# Fitting a nanobody to a Vibrio EAL domain

A glycine, the second of an adjacent pair in a surface loop, marked the binding site on an EAL domain-containing protein from Vibrio. Having no side chain, it left its backbone open to an approaching nanobody. All structures here were computed, and each effect on binding was a model's judgment of the interface rather than a measurement.

Target sequence: MLETIEVNLTSEEISDHAKFFLQPIINPHTMKTVAFEFLTRFDYKNVNIEDFFSVVSDDVAKRLLRRQVDEINRVSCMNSYIFSLNVNARILADGPFINELVGSLNTRVAFELTTEPASDSEKKRVLKSIKLLKELGHYIWLDDYLSESITDALLNLVNWDLVKIDKSVLYQHLEQPDEMFDVVCNASDFGRRYVIIEGVETGYQHDKLTGYKCLHQGFYYGGLINCATLISLGRNI

Starting nanobody: QVQLVESGGGLVQAGGSLRLSCAASGSIFSINTVGWYRQAPGKQRELVAAILPLGITGYADSVKGRFTLSRDNAKNTVYLQMNSLKPEDTAVYYCNVEGVTDYWGQGTQVTVSS

This is the structural model for those sequences.
Amino acid sequence: MLETIEVNLTSEEISDHAKFFLQPIINPHTMKTVAFEFLTRFDYKNVNIEDFFSVVSDDVAKRLLRRQVDEINRVSCMNSYIFSLNVNARILADGPFINELVGSLNTRVAFELTTEPASDSEKKRVLKSIKLLKELGHYIWLDDYLSESITDALLNLVNWDLVKIDKSVLYQHLEQPDEMFDVVCNASDFGRRYVIIEGVETGYQHDKLTGYKCLHQGFYYGGLINCATLISLGRNI
Amino acid sequence: QVQLVESGGGLVQAGGSLRLSCAASGSIFSINTVGWYRQAPGKQRELVAAILPLGITGYADSVKGRFTLSRDNAKNTVYLQMNSLKPEDTAVYYCNVEGVTDYWGQGTQVTVSS
Repeated sequence: MLETIEVNLTSEEISDHAKFFLQPIINPHTMKTVAFEFLTRFDYKNVNIEDFFSVVSDDVAKRLLRRQVDEINRVSCMNSYIFSLNVNARILADGPFINELVGSLNTRVAFELTTEPASDSEKKRVLKSIKLLKELGHYIWLDDYLSESITDALLNLVNWDLVKIDKSVLYQHLEQPDEMFDVVCNASDFGRRYVIIEGVETGYQHDKLTGYKCLHQGFYYGGLINCATLISLGRNI
Repeated sequence: QVQLVESGGGLVQAGGSLRLSCAASGSIFSINTVGWYRQAPGKQRELVAAILPLGITGYADSVKGRFTLSRDNAKNTVYLQMNSLKPEDTAVYYCNVEGVTDYWGQGTQVTVSS
């Protein structure tokens, strides 16, 4: 059923159904929004986001990124928040494209790196792009810390500006304060003391996690904000 | 499956008030953007007002200052208070809950007579 649908559709057809959303990143002590994660979703049932981006061609991924930057530019004209944007290592390694992309940005962005470079050659190009991003005032964030997909090579790739702890860590250690403290401390060493815990969905989780020095993200703090609606109403967030 | 039910429409004289309600099956209003749209005969559907996550509200210029959104999470209901109504506010009003796939109500008629 799901497999049959995916076989019959191209990544270009799926990308035509893209919608753009913001998810707030919260300081749990003040309950104020500090940043937003920029998210792409497809108004097409049964599309797994991770599977889509794992098989999408470079051409489609680059067209989506240009659209994402265009949307960020529209939202950022009315707002002063930091917006994060997901990017894989293969695209980040395309220096000419990254130079074009960041040249079109009208605001600072946090680039969330989702994949490890596949080769030493790709790694060198990724590091060169990251240097350019930082020189222009952008940030680089590590995604999925302590997920099953994280590797020591990715952890030590760069000096990260922020580390996002995978939601599975919350599920495993919410009731284990010593382990959670160690995880947050270790993450902060990689992220210049800036850490996000993902997956906060309940007030109980919020209360238990507020004792750690980290930012929070999850549906407890509100659902996704549709960028098209925000732009249509001319609203600050 | 989410169902949205609008109510509170009707006939009212210019300058009058109406309060529209949108009730949902389930707890989707506390975490989603809820919008009110309207469609007059022969015109395209237009966004009138929305309440976004974190209580952020927005209004179309044509209704700003006259319409007010509110939310009652206990009743899983969003309200549109419409004051100082004008004949040009005459339309079918639709409730919308935004997601990756949008949910729409059936609509409620508002008619403002001179």

Residues are numbered sequentially along each chain, not by an antibody scheme. The glycine, target G223, formed a main-chain hydrogen bond with binder I31 in CDR1. Each mutant was built on and compared with the current lead, initially this starting nanobody.

## The CDR3 and CDR2 contacts

The mutation V100P replaced a CDR3 valine that lay against target R41 and hydrogen-bonded through its backbone to target K19. Its predicted effect was to leave binding about as it was, and it was not kept. Proline only grazed target F42 and D43, while binder L52 gained contact with target T229, perhaps offsetting the losses.

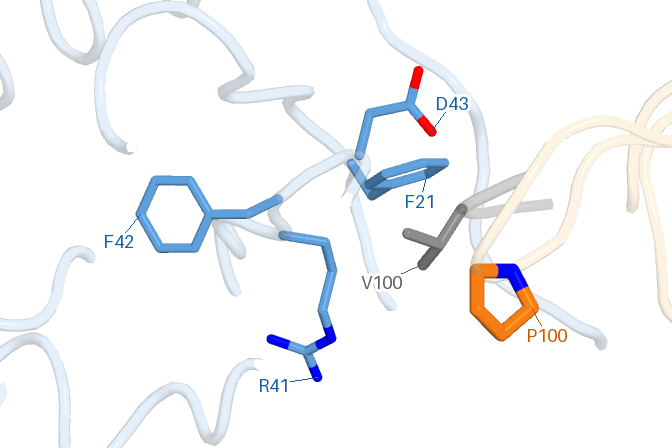
V100P, with the old side chain gray, the new one orange, and target F21, R41, F42 and D43 blue. Here and below, any dashes link polar atoms that lie close in one sampled model; a bond that most other predictions lack is treated as absent in the text.

Binder E98, also in CDR3, rested against and hydrogen-bonded to T229 in a target helix. E98W likely made the nanobody a far looser binder than the current lead. No reliable complex emerged, and the bulky indole was presumably a poor substitute for a carboxylate.

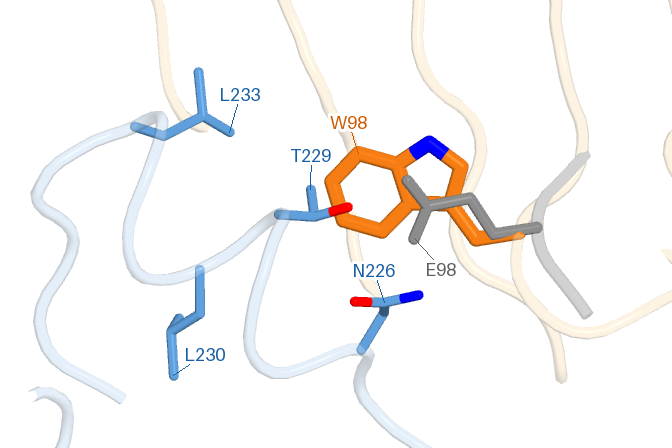
E98W laid onto the earlier pose, beside target N226, T229, L230 and L233.

P53L altered the CDR2 proline that nestled against target G222, G223 and I225. Against the target, this mutant was predicted to perform far worse than the current lead. Its placement was uncertain, but a compact ring plausibly suited the bare glycine backbone better than a projecting leucine.

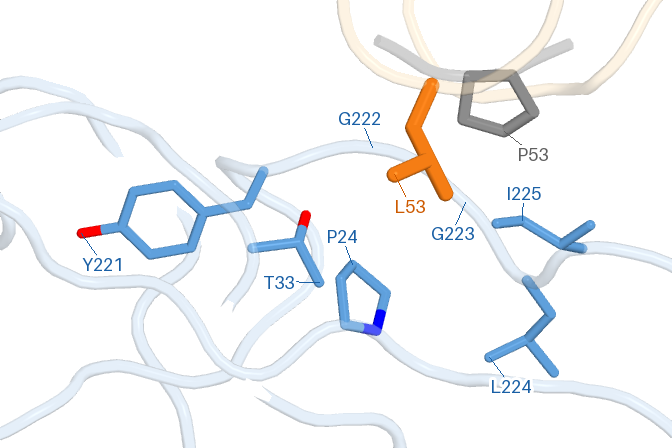
P53L beside target G222, G223 and I225.

G58L added a side chain where CDR2 only brushed target L233 and R235. Modelled binding was impaired. The mutant could not be placed with confidence, and there may have been too little room for leucine.

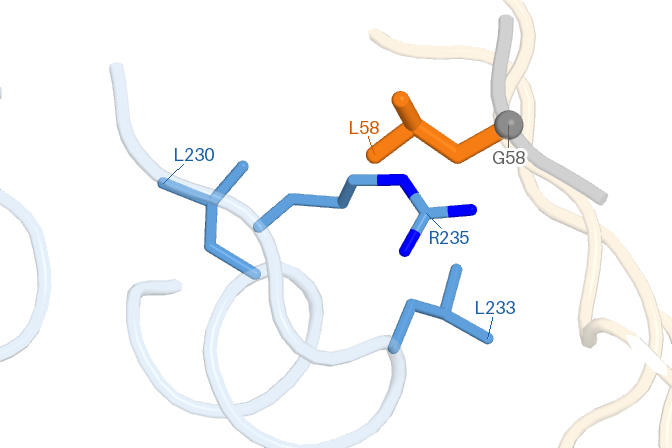
G58L beside target L230, L233 and R235.

I56V shortened a CDR2 residue that leaned on target I237. All told, the mutant was expected to bind about as well as the current lead, which stayed in place. Valine still reached I237. Binder L54 lost contact with target P24, and binder T57 its backbone hydrogen bond to target R235, apparently at little cost.

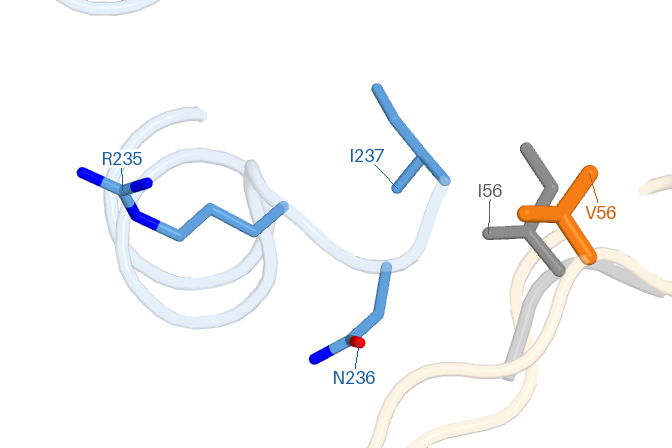
I56V beside target R235, N236 and I237.

E98R reversed the charge of the side chain bonded to target T229. What it did to predicted binding was weaken it greatly. No dependable pose resulted. Arginine is longer than glutamate and cannot accept a side-chain hydrogen bond, and either difference could have mattered.

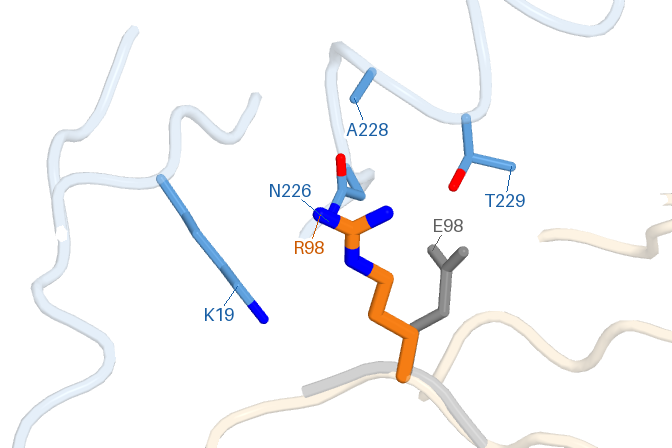
E98R laid onto the earlier pose, beside target K19, N226 and T229.

E98P exchanged the same partner of target T229 for a small, rigid ring. This likely made the nanobody a much looser binder. Its position was unresolved, but three unlike replacements faring so similarly suggested that the carboxylate itself was important.

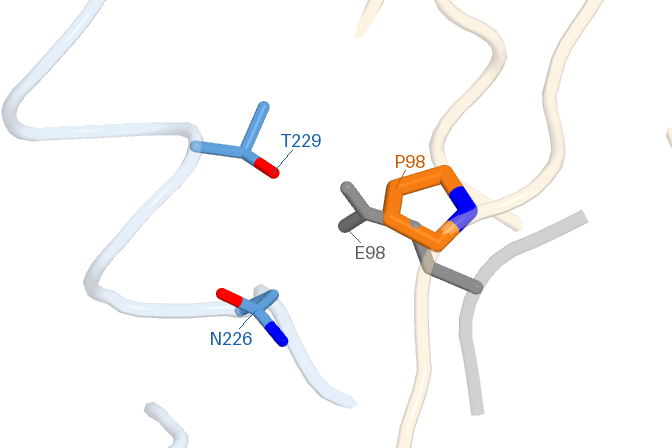
E98P beside target N226 and T229.

## Across the three binding loops

F29L/I31H/L54R/V100P changed every CDR. Binder F29 had no steady target contact, I31 bonded to target G223, L54 touched target P24, and V100 met target K19 and R41. Against the target, the mutant performed better in the prediction and became the current lead, carrying all four mutations forward.

L29 still had no steady partner, and H31 kept the backbone bond. R54 hydrogen-bonded to the backbone of target M31, while P100 settled against target R41 and L224. The arginine's new bond was a plausible source of the gain, but this mutant alone could not assign credit.

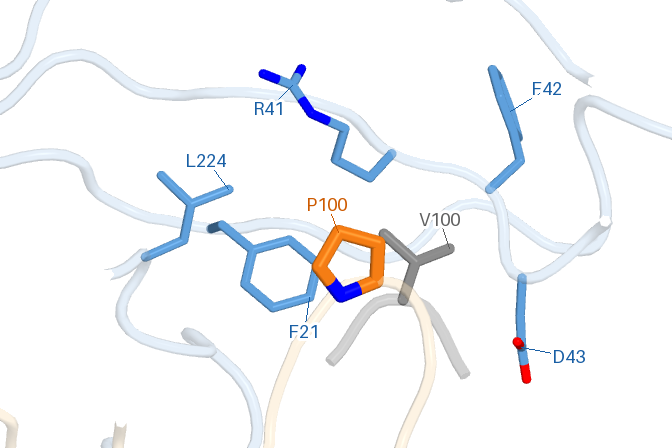
V100P in the combined mutant, beside target F21, R41 and L224.

G58D/E98Q/G99N/P100R replaced the partner of target T229, the proline against target R41 and L224, and two glycines. G58 skimmed target L233 and R235, and G99 target K19 and F21. Computed binding was severely impaired, and the set was discarded. No trustworthy complex formed. Losing the carboxylate at 98 fitted the earlier pattern, although any of the four could have contributed.

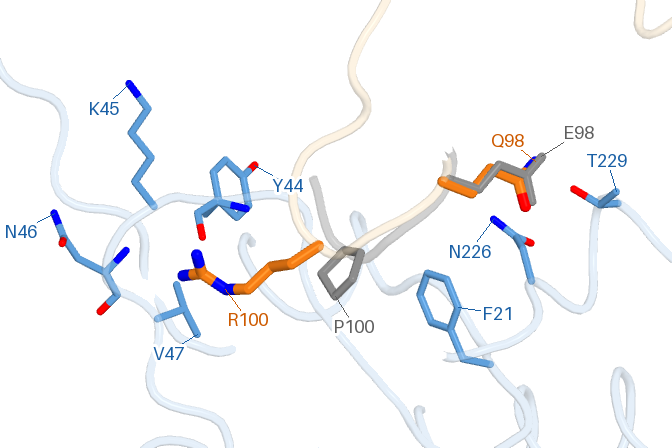
P100R and E98Q laid onto the earlier pose, with target F21, Y44, N226 and T229.

## The CDR2 face

A50S added a hydroxyl to an alanine lying just within reach of target T229 and L233. All told, the mutant was predicted to bind far more weakly. Serine made the same faint contacts, which left the large loss unexplained.

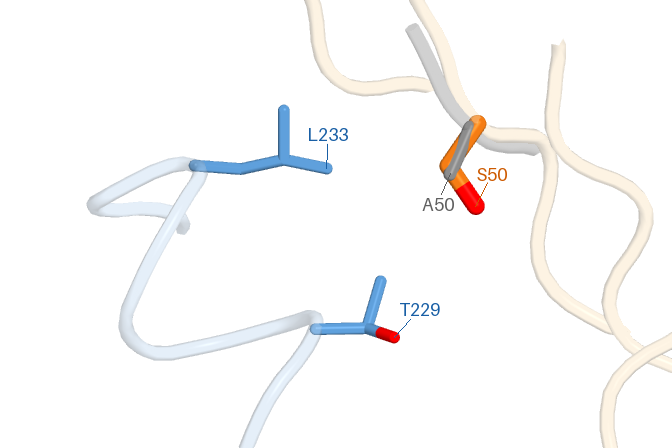
A50S beside target T229 and L233.

I56E put an acid in place of the isoleucine, which now lay against target R235 and I237. Its computed effect was to strengthen binding, and E56 joined the current lead. Glutamate scarcely reached I237, while binder L52 gained contact with target L230. A negative charge may have suited the neighborhood of R235, although no salt bridge appeared. Together with I56V, this suggested that hydrophobic bulk at 56 was dispensable.

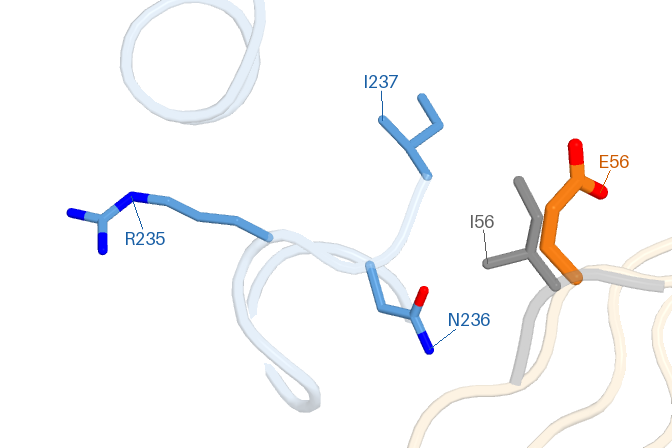
I56E beside target R235, N236 and I237.

N32T/L52P/E56Q/G99T replaced a leucine seated on target I225 and L230, along with lightly engaged N32, E56 and G99, near target G223, I237 and K19/F21 respectively. These mutations likely made the nanobody far looser in binding than the current lead. The model found no convincing pose. Proline might have removed the leucine's packing or distorted CDR2, but its effect could not be separated from the rest.

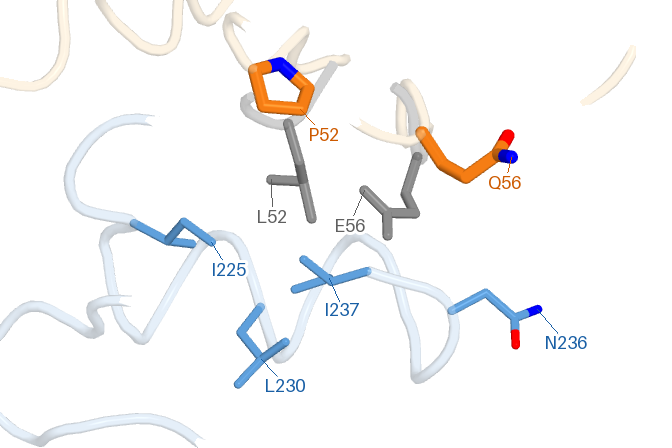
L52P and E56Q beside target I225, L230, N236 and I237.

R54L restored the starting leucine where arginine touched target P24 and I26 and bonded to the backbone of target M31. Against the target, the mutant was predicted to perform worse than the current lead. Leucine met target I26 and Y221 but made no hydrogen bond, and binder L52 and P53 lost contact with target L230 and G223 respectively. This reversion isolated a contribution from R54, whose reach to the backbone probably helped seat the loop.

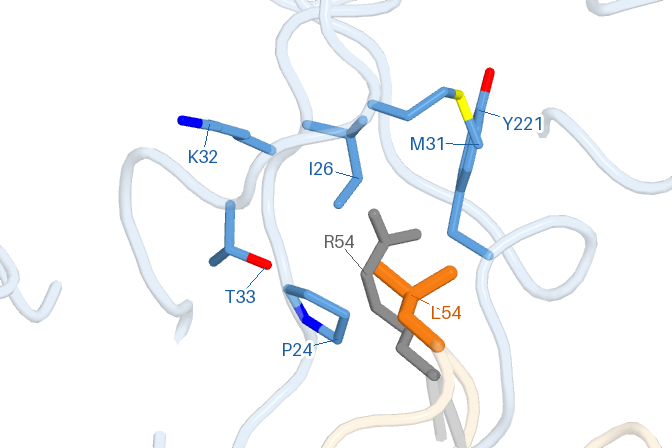
R54L beside target P24, I26, M31 and Y221.

L52V trimmed the leucine spanning target I225 and L230. Modelled binding was greatly impaired. Valine touched target I237 instead, and binder P53 lost its contact with target G223. The shorter, beta-branched side chain seemed unable to fill the same hydrophobic patch.

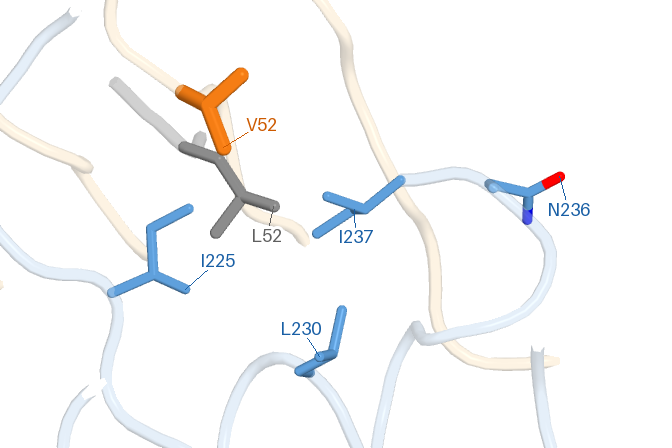
L52V beside target I225, L230 and I237.

R54V put a short nonpolar residue where arginine reached target P24, I26 and M31. All told, the mutant was expected to bind much more weakly. It had no reliable pose. Like leucine, valine lacked a side-chain hydrogen bond donor, and its shorter reach may have cost packing as well.

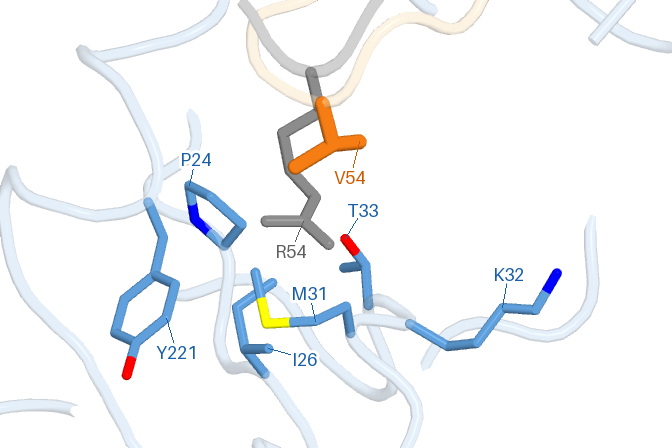
R54V beside target P24, I26, M31 and Y221.

P53Y introduced an aromatic ring where proline fitted against target G222, G223 and I225. Its predicted effect was to weaken binding sharply, leaving the current lead unchanged. The complex was uncertain but, as with leucine, added bulk or lost backbone rigidity offered a reasonable explanation.

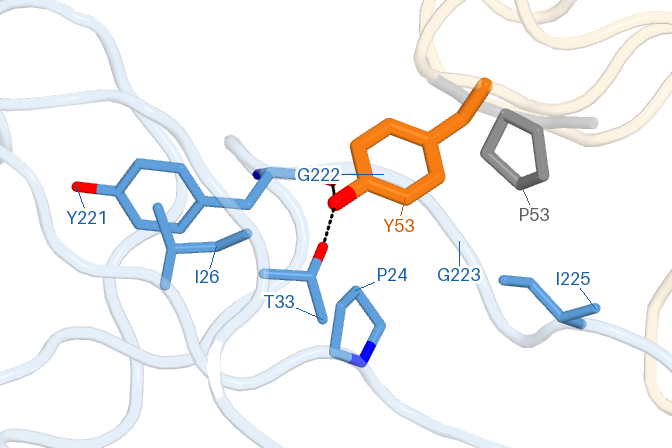
P53Y beside target Y221, G222, G223 and I225.

## CDR3 at the target helix

E98D shortened the side chain bonded to target T229 by one methylene. This likely made the nanobody a tighter binder than the current lead, and it was kept. Aspartate retained the bond to T229 and also touched and hydrogen-bonded to target N226, while binder P100 gained packing against target F21 and L224. Unlike the other replacements at 98, it preserved the carboxylate, and its shorter reach may have let CDR3 sit closer.

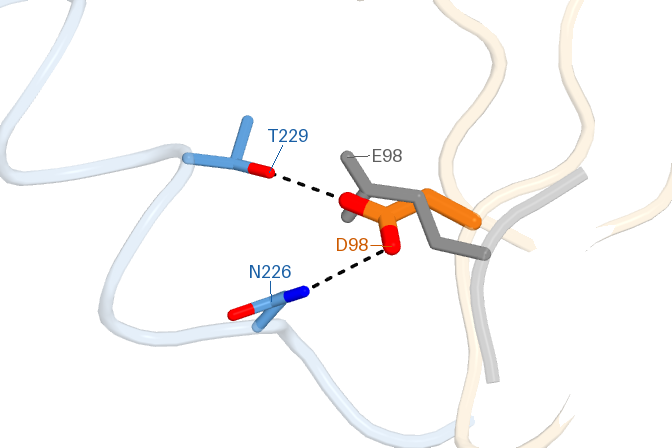
E98D beside target N226 and T229.

## The interface as a whole

The best design carried F29L/I31H/L54R/I56E/E98D/V100P. It was predicted to bind far better than the starting nanobody, with a confidently modelled interface.

Final nanobody: QVQLVESGGGLVQAGGSLRLSCAASGSILSHNTVGWYRQAPGKQRELVAAILPRGETGYADSVKGRFTLSRDNAKNTVYLQMNSLKPEDTAVYYCNVDGPTDYWGQGTQVTVSS

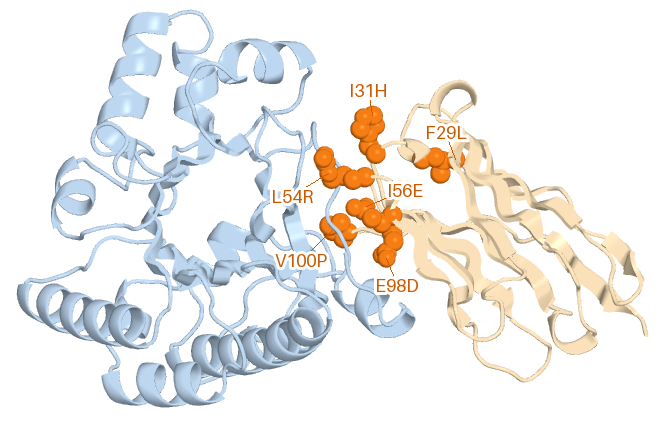
The final complex, with the target pale blue, the binder pale orange, and side chains that differ from the start as orange spheres.

The predictions favored an acid at binder position 98, preferably aspartate, facing target N226 and T229. In CDR2 they favored leucine at 52 against target L230, proline at 53 against the glycine pair and I225, and arginine at 54 reaching the backbone of target M31. At the edge, position 56 did better with glutamate than with isoleucine. Completing the interface were the backbone of binder 31 at target G223, the never-mutated framework L47 at target L233, and P100 at target F21, R41 and L224, although that proline was neutral when tried alone.

The predictions disfavored removing the carboxylate at 98, enlarging 53, shortening 52 or making 54 nonpolar. They also argued for keeping A50 and G58, where even a residue that hardly met the target could be costly to replace.